# Editing a minibinder against a NUDIX domain-containing protein

The target is a NUDIX domain-containing protein from Eubacteriales.

Target sequence: MEYWDLYNEKREPLGRTMLRAASKPKGEYHVVVDIWTFNSNAEVLVTLRDHVKEYYPGYWENTSGSSQAGETSLQAAIRELHEETGIRVTAEDLTYLGTFVEEAAFVDTYALCKDVPIHEIQLQEHETIDAKWIDLESLNEMVEKQIIAPPIIERFNPIKEKLFDLIDASRSSDHD

Starting minibinder: QSSFQLFSVDDLLHIYMRRAERLREELVRLIREGSSPEEIEEVAQELERTLEKIVDVLRERERERRQQQQ

Predicted structure:
């Protein structure tokens, strides 16, 4: 059973949890973590949602998931990245980019740079059916073709410049 | 329905031009150090791919300018 900590619109804890599948009262929020993984070639990692998924089946997305009760946002990002992709990181590998507020969630976005061969990505059976590294214009094309999960588009806008700066800085780094 | 782009044409051009310069510098360094032909070829191929992306971005910017003038 997965439980979520609840917050008000100012991100103050309400002191209670809710079950993942339950209806959330208006004005109450949980935390979602959103992770952009990129590599030294300025490519981003996207995963394909299984066609059996309730929401956005068959869409491509970055890594995301809900923070569980008792987790910090950063702990949730580390856990979600590992569960969805098999990538193992520590807190220092992740850069917090910002928070986007949705109707019922605070979305904390993180990024990391890591060179992982695609064959080392470990997919969750019945959750994710494909993964690939794509360049930035291919990502744009996926958005234009409406095959990127729609929530990503709004989440991206407030963190775009910071992600751009991180990708740009990793290209300017010449050290192993 | 949406025509939203996550990275603008100018964003892409900036990123790829900076990457091409880094790859050019790396290629020169590898040649000066006497690195293996295989290492040099890998960097040269990535530079070539990056230059192709720059050309594609420039074509997109030109299409946008022509549409705005009409």
């Amino acid at each position: 059973m997965e439980y979520w900590d609840l917050y008000n619109e100012k991100r103050e804890p309400l002191g209670r949890t809710m079950l993942r599948a339950a209806s959330k009262p208006k004005g109450e929020y949980h935390v979602v973590v959103d992770i952009w993984t990129f590599n030294s070639n300025a490519e981003v990692l996207v995963t394909l949602r299984d066609h059996v998924k309730e929401y956005y089946p068959g869409y491509w997305e970055n890594t995301s998931g809900s923070s569980q009760a008792g987790e910090t946002s950063l702990q949730a990002a580390i856990r979600e990245l590992h569960e969805e992709t098999g990538i193992r990181v520590t807190a220092e590998d992740l850069t917090y980019l910002g928070t986007f507020v949705e109707e019922a969630a605070f979305v904390d976005t993180y990024a990391l740079c890591k060179d992982v061969p695609i064959h080392e990505i470990q997919l969750q059976e019945h959750e994710t059916i494909d993964a690939k590294w794509i360049d930035l214009e291919s990502l744009n094309e996926m958005v234009e073709k409406q095959i990127i999960a729609p929530p990503i588009i709004e989440r991206f806008n407030p963190i775009k410049e910071k992600l751009f700066d991180l990708i740009d800085a990793s290209r300017s780094s010449d050290h192993d | 329905q949406s025509s939203f782009q996550l990275f603008s044409v100018d964003d892409l051009l900036h990123i790829y031009m900076r990457r091409a310069e880094r790859l050019r510098e790396e290629l020169v360094r590898l040649i000066r150090e006497g690195s293996s032909p295989e290492e040099i070829e890998e960097v040269a191929q990535e530079l070539e791919r990056t230059l192709e992306k720059i050309v594609d971005v420039l074509r997109e910017r030109e299409r946008e300018r022509r549409q705005q003038q009409q």

All structures and binding effects here are predicted by computation, not measured.

## The N-terminal loop and the helices

The first mutant carries L6→Y and L12→Y, and the modelled interface deteriorates relative to the starting design, its parent. L6, in the binder's loop, rests against target L139, V143 and F156, while L12, on helix 1, meets target L136 and E137. Tyrosine may be too bulky or polar at either site, but the mutant cannot be placed reliably enough to tell.

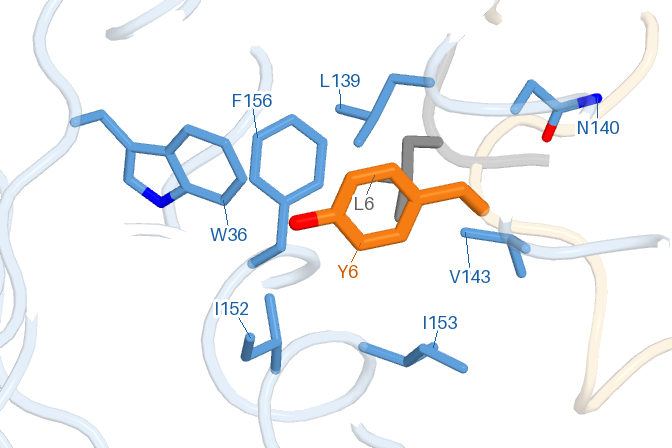
L6→Y near target L139, V143 and F156, with the old side chain gray, the new one orange and target residues blue. The close-ups each come from a single predicted structure, whose polar contacts are dashed; the description keeps to bonds found in a majority of the models.

E25→K, on helix 1, leaves computed binding essentially unchanged. Neither side chain holds a lasting contact with the target, which may be why reversing the charge matters so little. The parent stays.

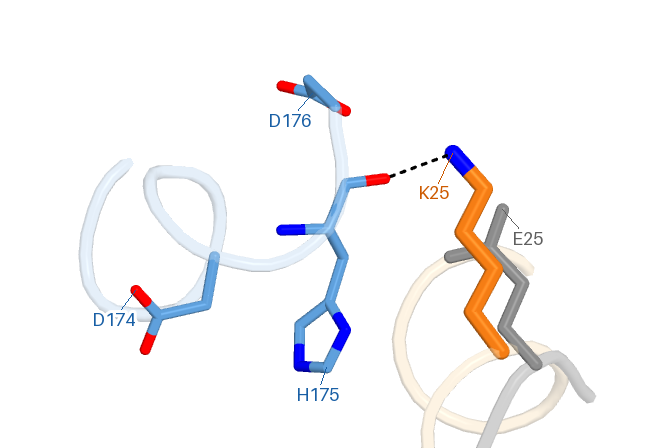
E25→K with target D174, H175 and D176.

With L12→I and L51→Q, the modelled interface improves, and this mutant becomes the parent. I12 keeps leucine's contacts with target L136 and E137, and position 51, on helix 2, stays clear of the target. Binder F7 now reaches target L163, while L6 loses a backbone hydrogen bond to target K160. Subtle repacking is plausible, but neither edit is isolated.

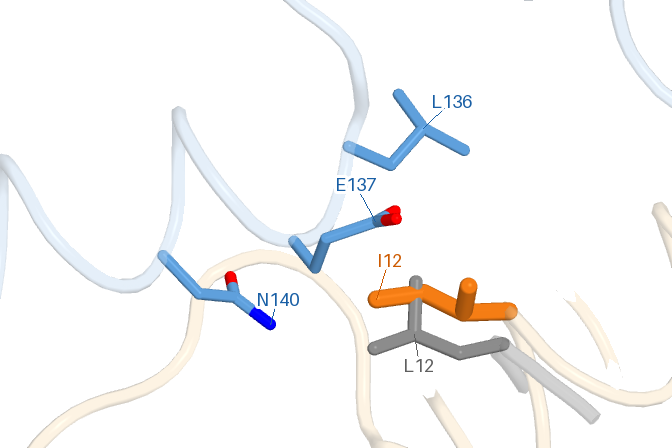
L12→I beside target L136, E137 and N140.

Combining S8→G, I15→S and E60→D is predicted to impair binding, so the parent stands. I15, on helix 1, lies against target F164, I167 and D168, whereas the small, polar serine touches only target L136. Loop position 8 and helix 2 position 60 have little or no contact either way, making lost hydrophobic packing at 15 the likeliest cause.

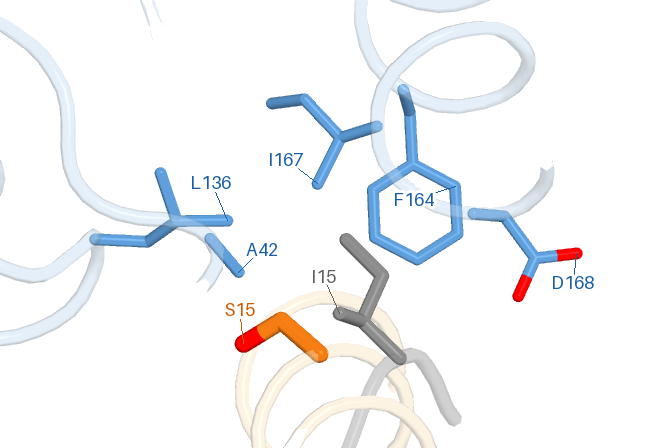
I15→S with target L136, F164, I167 and D168.

A mutant with F4→Y, F7→S and R22→Q scores below the parent and is dropped. In the loop, Y4 sits more firmly on target V143 and E144, but S7 gives up the ring's contacts with target L136, F156 and L163. Q22, on helix 1, keeps a hydrogen bond to the backbone of target D168 but loses that to S170. Uncovering the hydrophobic patch under F7 probably outweighs any gain.

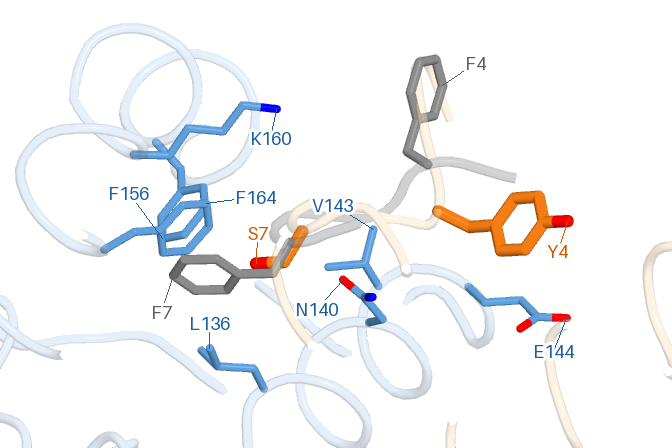
F7→S and F4→Y with target L136, V143, E144, F156 and F164.

## Charged and polar contacts

Computed binding goes up with D11→E alone, giving a new parent. Both residues lean on target F164 from helix 1, but glutamate also makes a salt bridge to target K160 that aspartate lacks in the preceding parent. Its extra methylene presumably supplies the reach. Binder L6 also regains its backbone hydrogen bond to that lysine.

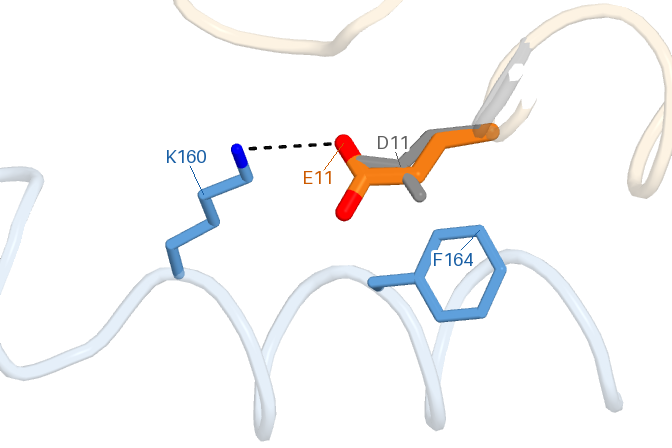
D11→E beside target K160 and F164.

D56→R, on helix 2, scores level with the parent and is not kept. Aspartate has no consistent partner, while arginine forms salt bridges with target D135 and E137. Exposed ion pairs compete with water, which may explain the lack of benefit.

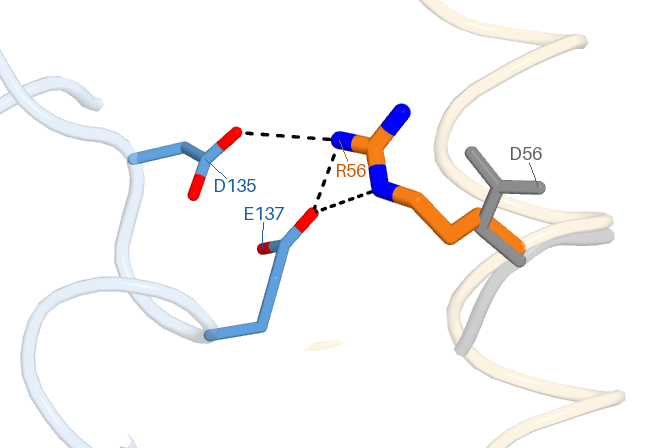
D56→R with target D135 and E137.

Together, S3→P, R19→L and V57→A are expected to enhance affinity, and all pass into the next parent. L19, on helix 1, still lies against target N41 but cannot make arginine's hydrogen bonds to it or to the backbone of target S40. P3 in the loop and A57 on helix 2 shed faint contacts, and binder I15 gains target L136. These shifts do not clearly explain the gain.

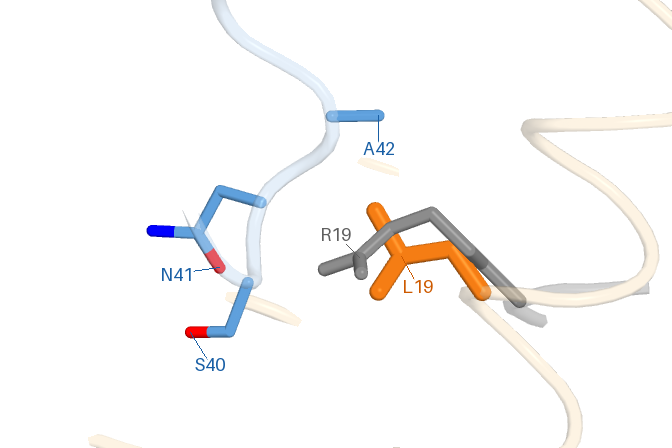
R19→L beside target S40, N41 and A42.

The modelled interface deteriorates with Y16→M and R18→A, both on helix 1, and neither is retained. Y16 lies against target E137 and hydrogen-bonds to it, whereas methionine only grazes target A42. Alanine cannot maintain R18's salt bridge to target D168. Either lost interaction could be responsible.

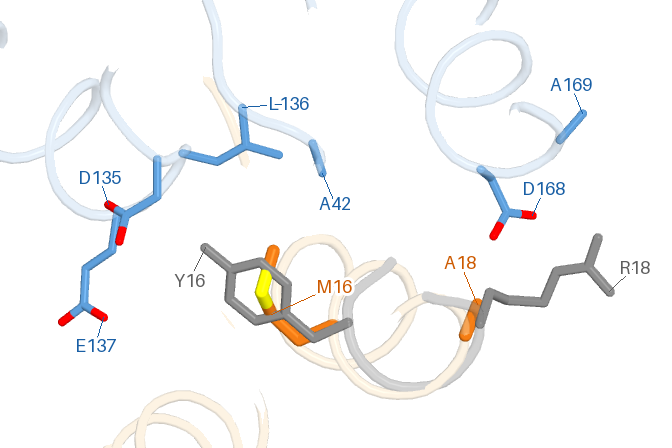
Y16→M and R18→A with target A42, E137 and D168.

## The loop and the inner face of helix 1

F7→L with R18→K looks conservative, yet computed binding goes down and the parent remains. L7 preserves much of the ring's packing but misses target L163, and K18 brushes target D168 without a salt bridge. Binder I15 also loses target I167. Hydrophobicity and charge alone seem insufficient, suggesting that shape matters at one or both sites.

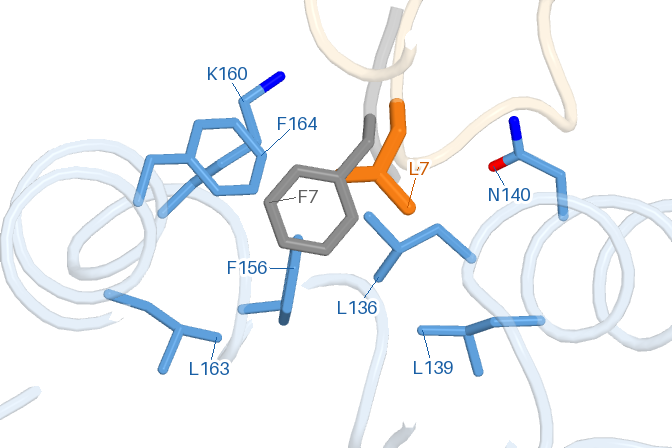
F7→L among target L136, F156, L163 and F164.

The mutant bearing E11→S, I15→Y and R22→L scores far below the parent and is discarded. The binder adopts a different pose, with Y15 against target V143, Q146, I148, P150 and I153 instead of the patch around F164. Position 11 loses its salt bridge to target K160, and position 22 its hydrogen bond to target D168. Tyrosine may not fit isoleucine's place, though the lost polar links could also drive the move.

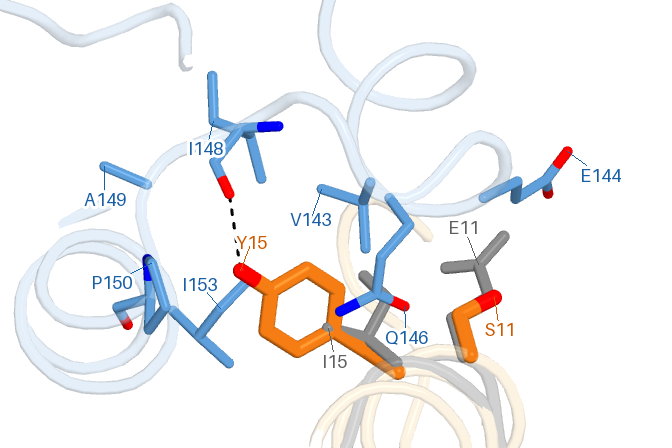
I15→Y and E11→S near target V143, Q146 and I148, with the old binder laid onto the new pose.

Pairing L6→F with D56→R is predicted to improve binding, and this mutant takes over as parent. F6 retains leucine's contacts and extends to target W36, I148 and I152, apparently filling a hydrophobic pocket more completely. R56 forms a salt bridge with target E137. Since D56→R alone makes no clear difference in an earlier parent, phenylalanine is the more likely source of the gain.

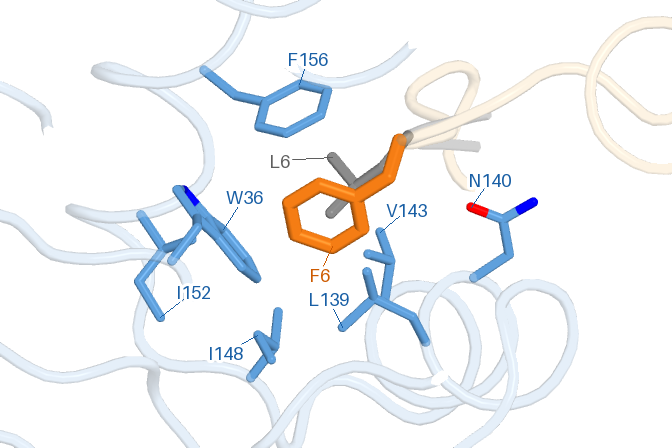
L6→F among target W36, L139, V143, I148, I152 and F156.

Computed binding goes down sharply with F4→V and F7→N, leaving the parent in place. V4 loses target F156 and only skims V143 and I153. N7 hydrogen-bonds to the backbone of target L136 but no longer covers F156, K160 or L163. A polar bond seems a poor exchange for broad aromatic packing.

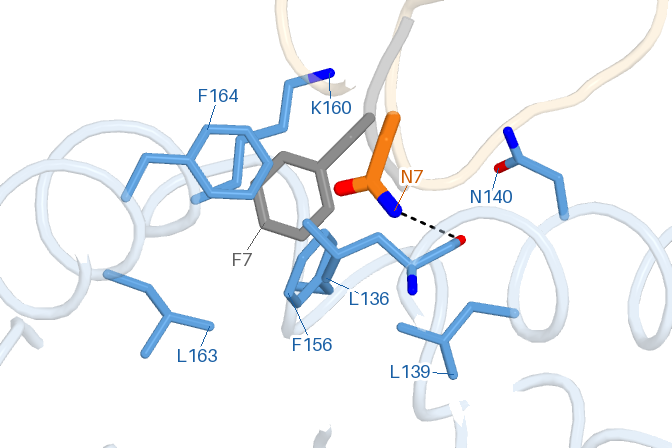
F7→N with target L136, F156, L163 and F164.

F6→Q plus F7→L is expected to reduce affinity greatly, and is not carried forward. Q6 abandons the hydrophobic pocket and touches only target N140, while L7 loses target F156 and L163. The binder's N-terminus gains backbone hydrogen bonds to target E154 and N157, which apparently cannot make up for the vacated pocket.

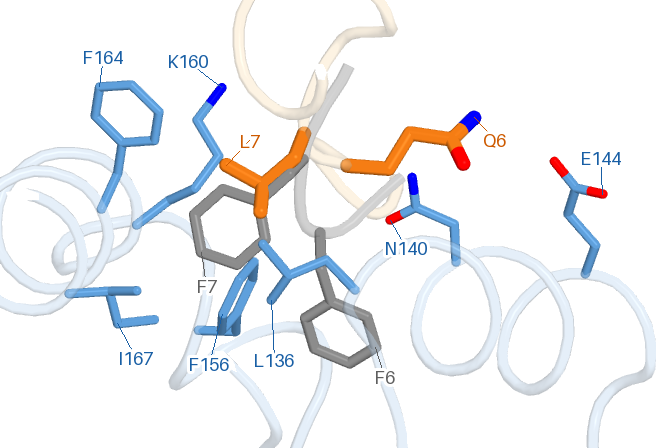
F6→Q and F7→L with target L136, N140, F156 and F164.

## Around target N41

On helix 2, E46→F scores below the parent, which is retained. Glutamate rests on target N41, but phenylalanine hardly reaches it, and binder L23 and E26 lose their contacts with target R171. This polar edge seems to offer a hydrophobic ring little.

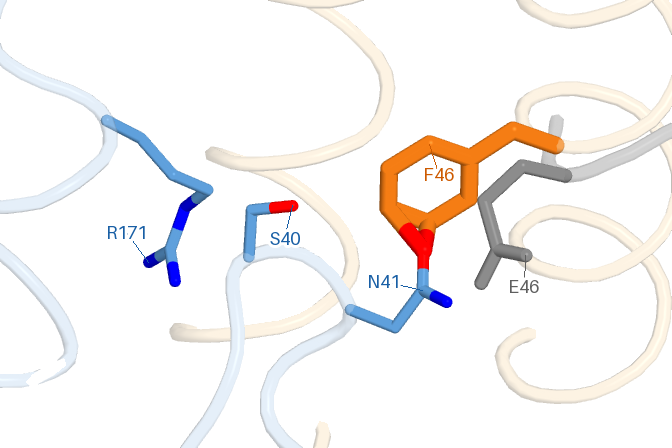
E46→F with target S40, N41 and R171.

L19→G with E46→H is predicted to impair binding and is set aside. H46 gains hydrogen bonds to target N41 and the backbone of S40, but G19 forfeits leucine's packing on target N41 and R171. Glycine may also loosen helix 1. Binder L23 and E26 again lose target R171, so replacing E46 could share the blame.

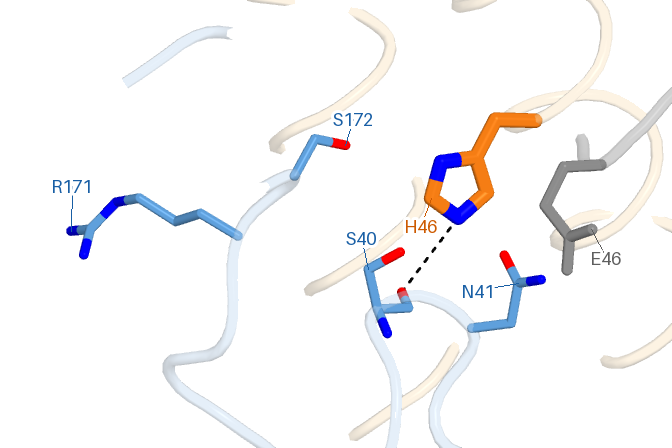
E46→H with target S40, N41, R171 and S172.

## What the target wants

The best design carries S3→P, L6→F, D11→E, L12→I, R19→L, L51→Q, D56→R and V57→A. It scores far above the start, with a confidently predicted interface.

Final minibinder: QSPFQFFSVDEILHIYMRLAERLREELVRLIREGSSPEEIEEVAQELERTQEKIVRALRERERERRQQQQ

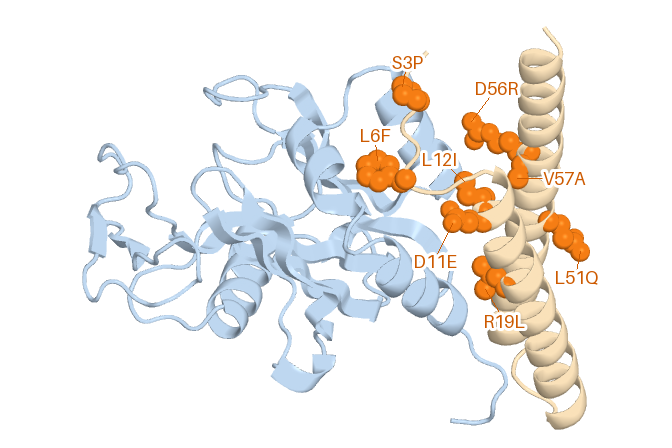
The final complex, with the target pale blue, the binder pale orange and side chains that differ from the start as orange spheres.

The predictions favor an aromatic binder loop. F6 fills the target pocket lined by W36, L139, V143, I148, I152 and F156, F7 covers target L136, F156, L163 and F164, and F4 adds packing nearby. The backbone at binder positions 6 and 7 hydrogen-bonds to target N140.

On helix 1, they favor aliphatic residues at 12, 15 and 19, glutamate at 11 for target K160, arginine at 18 for target D168, and tyrosine at 16 beside target L136 and E137. On helix 2, glutamate at 46 is preferred to phenylalanine.

Mutants with polar residues at 6, smaller ones at 7, serine or tyrosine at 15, or glycine at 19 all score lower, though each carries other edits too. Extra peripheral salt bridges or hydrogen bonds bring no predicted guarantee of gain, and are best not traded for hydrophobic packing.